Scientist: The target is a DUF3006 domain-containing protein from unclassified Halobacteriales: MVQCWLVERDYGSRNLITLVYATPDGEREHRKEIPVTAIRNGAVTVTAAKAIDETDLTAAADPDRYRQEIERLRDEHEPDDTL

The starting design is a 94-residue minibinder: NRRRRLLRAQQRVLRRFLRRMRRRRRSLSRSQRRALDIIEQIEAAIAANADDADDAEIDEYIGRPLDIFVVLPLIFGPSAAELVAEVQAELAAA

How does it sit?

Colleague: Two helices meet the target. On helix 2, S31 and R34 make polar contacts around target D10, while A35 and I38 rest on target Y11. On helix 3, D67 bonds to target N15 and R40, and L66, V70, V71, L74 and I75 supply nonpolar packing. All structures and binding effects here are computed, with nothing measured.

Scientist: Taking that as the parent, what does A35Q/I68T do?

Colleague: Predicted binding is sharply reduced. A35 lies against target Y11 and I68 grazes it, but the variant has no reliable placement. Glutamine may crowd the ring, or threonine may weaken the nonpolar surface beside it.

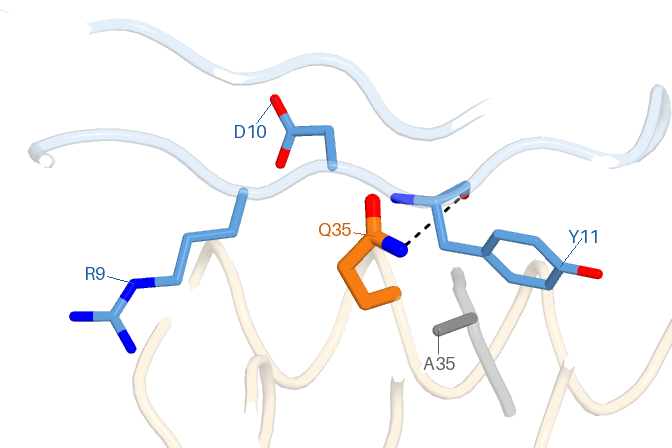
A35Q near target R9, D10 and Y11, with the old side chain gray, the new one orange and target residues blue. Only one of the repeated predictions is pictured each time, with dashes for its possible hydrogen bonds; the discussion ignores those that don't recur across predictions.

Scientist: And D67Y/V70A?

Colleague: It ranks worse, with no dependable pose. Tyrosine cannot keep the salt bridge from D67 to target R40, and alanine offers less surface than V70 to target V36, I39 and R40. Either loss could be responsible.

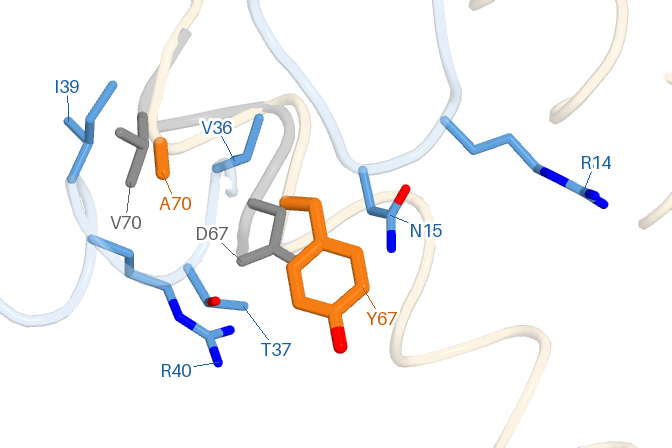
D67Y/V70A near target N15, V36, I39 and R40.

Scientist: What about L74Y alone?

Colleague: That design is expected to be a much weaker binder. L74 nestles among target I17, V46 and L83, and its backbone hydrogen-bonds to target R9. With tyrosine the placement becomes uncertain, suggesting that this site suits leucine better than a larger ring with a polar tip.

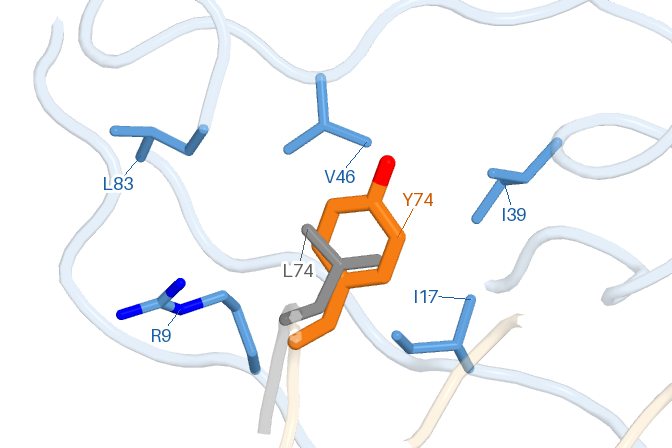
L74Y near target R9, I17, V46 and L83.

Scientist: How does G63Q fare?

Colleague: Computed binding goes up a great deal. Glycine has no lasting contact, whereas Q63 hydrogen-bonds to target R40 through both side chain and backbone. Those bonds probably help, and glutamine also suits a helix better than glycine. This becomes the parent.

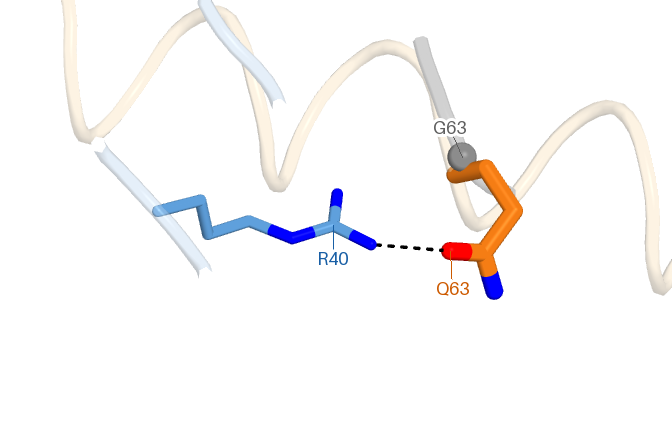
G63Q beside target R40.

Scientist: What happens with L66A?

Colleague: It is predicted to bind more weakly. Alanine still touches target R40, but the backbone bond from Q63 to that arginine disappears. Leucine's larger surface may support the long arginine side chain better.

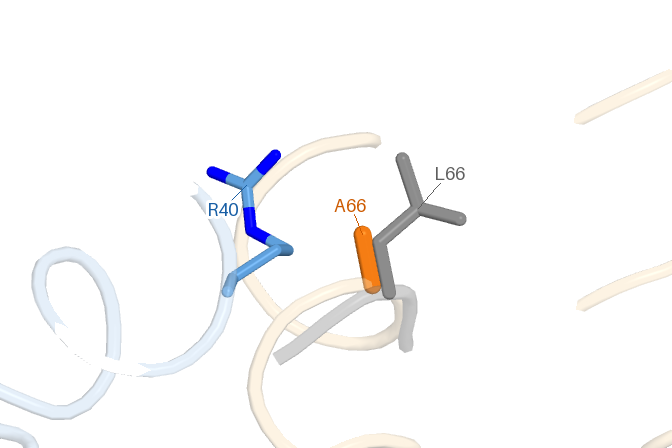
L66A beside target R40.

Scientist: And L66D/I75D?

Colleague: This ranks far worse and has no convincing pose. L66 leans on target R40, and I75 covers target R9, D10 and Y11. Aspartate might pair with an arginine, but both mutations give up nonpolar packing, and D75 could repel target D10.

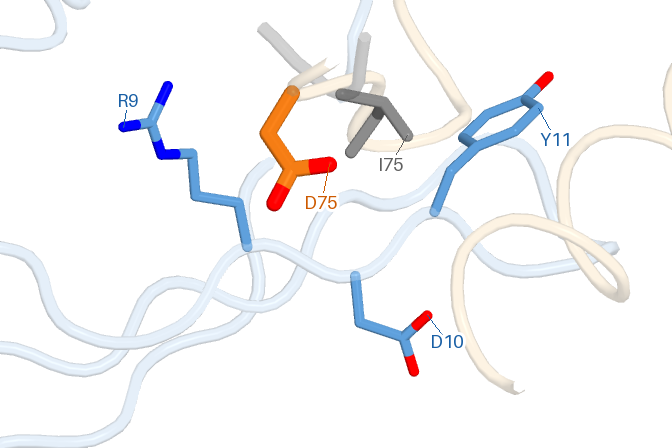
I75D overlaid on the parent's pose, near target R9, D10 and Y11.

Scientist: What does I38V/I39L do in helix 2?

Colleague: Computed binding goes down steeply. V38 keeps target Y11 but loses G12 and S13, and L39 gives up isoleucine's faint touch on Y11. Binder S31 and R34 gain bonds to the Y11 backbone, yet V70 loses target V36 and I39, and Q63 loses its backbone bond. These modest substitutions seem to shift both helices, though their effects can't be separated.

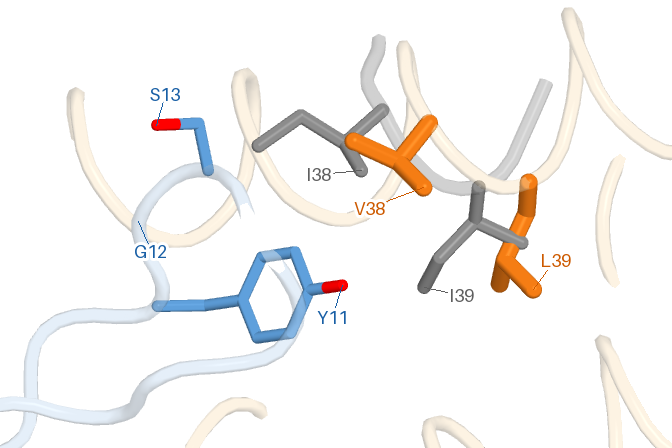
I38V/I39L near target Y11, G12 and S13.

Scientist: How about D67T?

Colleague: It is predicted to bind far more weakly. Threonine still rests on target N15 and V36, but the hydrogen bond to N15 and the salt bridge to R40 are gone. Elsewhere, Q63 loses its backbone bond, I75 leaves target D10, and binder R30 approaches the like-charged target R65. I infer that aspartate's carboxylate helps hold the whole arrangement.

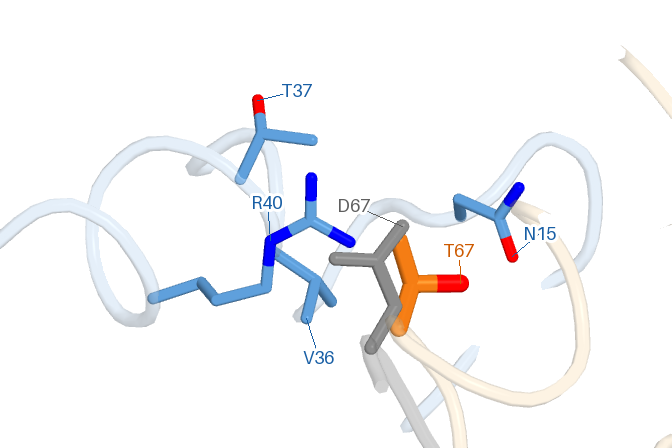
D67T near target N15, V36 and R40.

Scientist: What comes of S31N/P78G?

Colleague: Predicted binding is improved. Like serine, N31 bonds to the target R9 backbone. It now packs on target D10 instead of bonding to it, and reaches E8 with a new hydrogen bond. Loop position 78 makes no persistent contact either way. The longer reach is a plausible cause, though a looser loop could contribute. Both mutations join the parent.

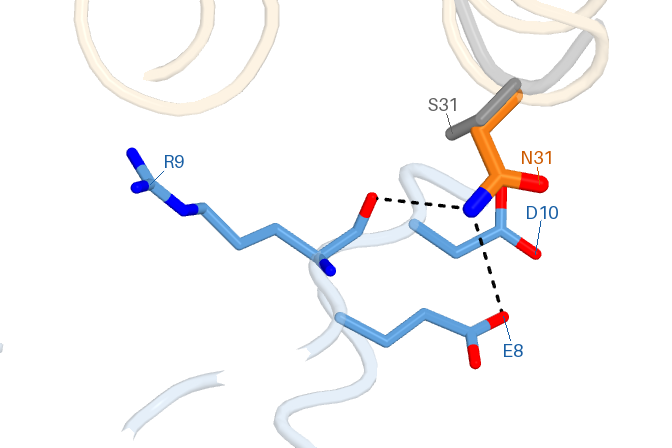
S31N near target E8, R9 and D10.

Scientist: And P73D/L74E?

Colleague: Predicted binding is greatly reduced, with no trustworthy placement. P73 stays clear of the target, while L74 in this parent contacts target I39, V46 and L83. Burying glutamate among those nonpolar residues would be costly, although D73 may play a part.

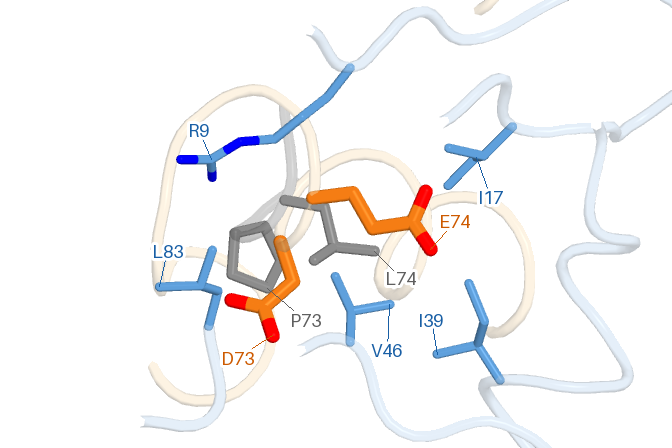
P73D/L74E overlaid on the parent's pose, near target R9, I39, V46 and L83.

Scientist: What about P65L/P73G?

Colleague: It ranks better. Neither position holds a steady target contact before or after. However, binder R64 gains hydrogen bonds to target Y11 and N15 and packs on N15, while Q63 loses its backbone bond to R40. Prolines distort helices, so removing them may let helix 3 settle differently, but neither mutation can be singled out. This is the new parent.

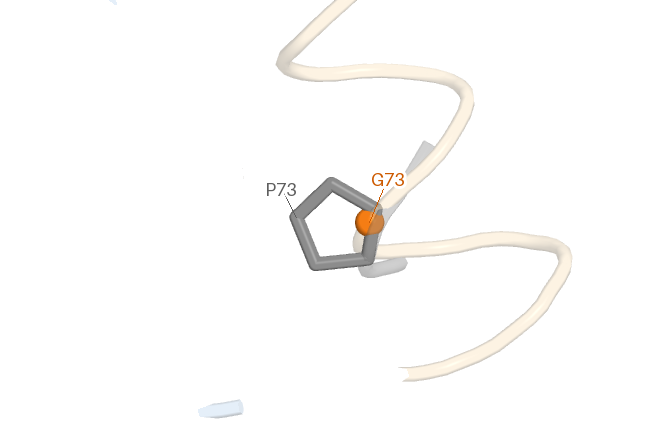
P73G, with no target residue near enough to draw.

Scientist: What does Q63E change?

Colleague: Predicted binding is essentially unchanged. The hydrogen bond to target R40 becomes a salt bridge. Perhaps the added attraction is offset by the cost of drawing a charge out of water. The parent keeps Q63.

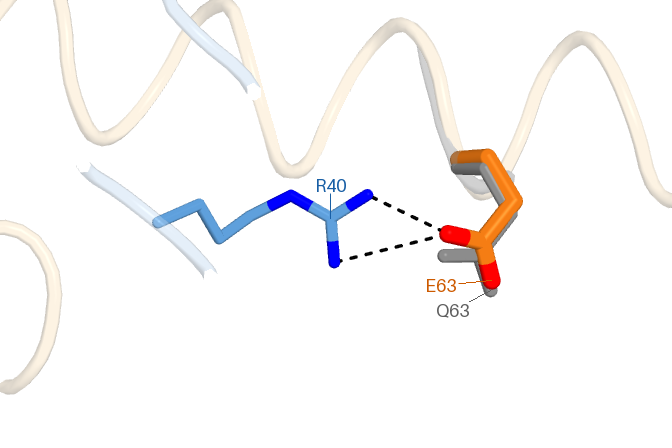
Q63E beside target R40.

Scientist: How does D67Y/L74G do?

Colleague: It is expected to be a far weaker binder, and its placement is unresolved. Tyrosine replaces the carboxylate that links target N15 and R40, while glycine removes the side chain lying against target I39 and V46. Both losses probably matter.

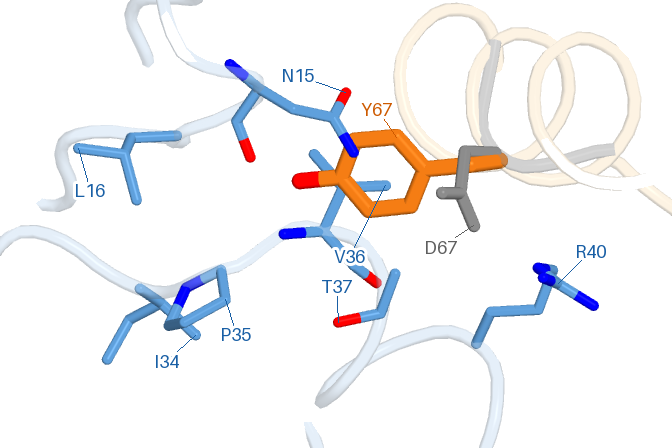
D67Y overlaid on the parent's pose, near target N15, V36, T37 and R40.

Scientist: And I68V/L74K?

Colleague: Computed binding goes down heavily, again without a credible pose. Valine shortens the side chain resting on target Y11, and lysine brings a charge to target I39 and V46. I suspect the lysine, since every other replacement of L74 also accompanies a large drop.

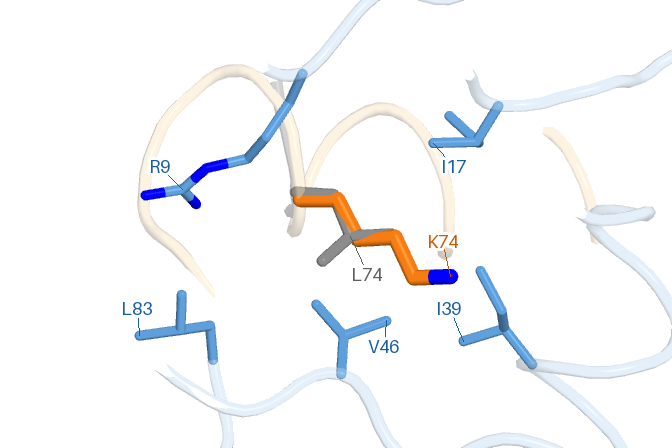
L74K overlaid on the parent's pose, near target R9, I17, I39 and V46.

Scientist: What happens with I39M/D67P?

Colleague: The design ranks much worse. M39 still packs on target Y11, but P67 keeps only target V36, losing N15, T37 and R40. The hydrogen bonds from binder Q63 and R64 vanish too. Proline is the likelier cause, as it removes the charge and can disturb the helix.

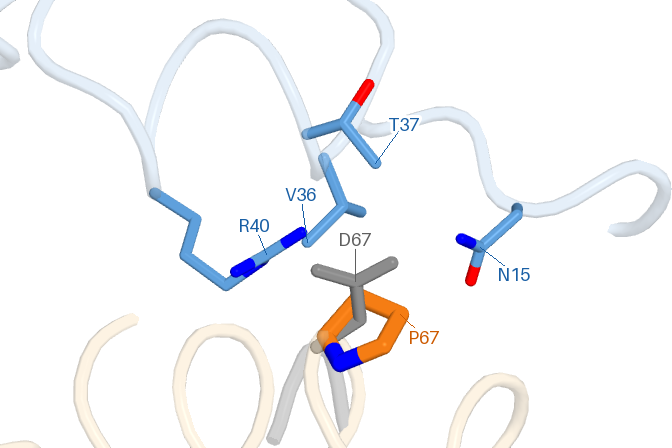
D67P near target N15, V36, T37 and R40.

Scientist: What about V70N/V71A?

Colleague: It is predicted to bind much more weakly, and no reliable pose emerges. V70 covers target V36, I39 and R40, and V71 covers target Y11, I17 and V36. Making one polar and the other smaller probably undermines the nonpolar center of the interface.

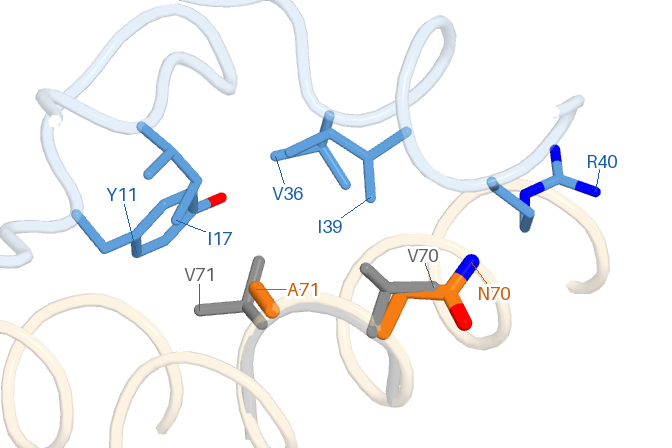
V70N/V71A overlaid on the parent's pose, near target Y11, I17, V36, I39 and R40.

Scientist: Which design is best overall?

Colleague: The one carrying S31N/G63Q/P65L/P73G/P78G. It ranks far better than the start, and its interface is confidently predicted. Its sequence is: NRRRRLLRAQQRVLRRFLRRMRRRRRSLSRNQRRALDIIEQIEAAIAANADDADDAEIDEYIQRLLDIFVVLGLIFGGSAAELVAEVQAELAAA

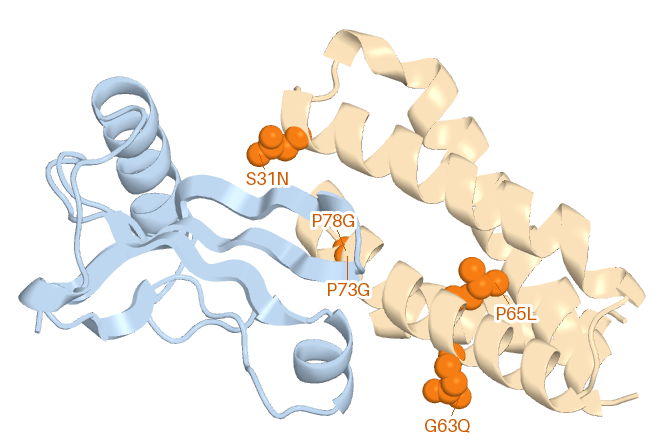
The final complex, with the target pale blue, the binder pale orange and side chains that differ from the start as orange spheres.

Scientist: So what does this target want from a binder?

Colleague: The predictions favor aliphatic side chains at binder 70, 71, 74 and 75, covering target Y11, I17, V36, I39 and V46, with leucine at 74. Around target R40, they favor aspartate at 67, which also bonds to N15, leucine at 66, and glutamine or glutamate at 63. Binder A35, I38, I39 and I68 surround target Y11 in the best design, while N31, R34 and R64 add polar contacts along the target's E8 to N15 stretch. The evidence for many of these comes from paired mutations or contacts alone.

The predictions also favor replacing the prolines at 65 and 73 together. They argue against losing the carboxylate at 67, shrinking the nonpolar side chains at the interface, or putting a charge or tyrosine at 74.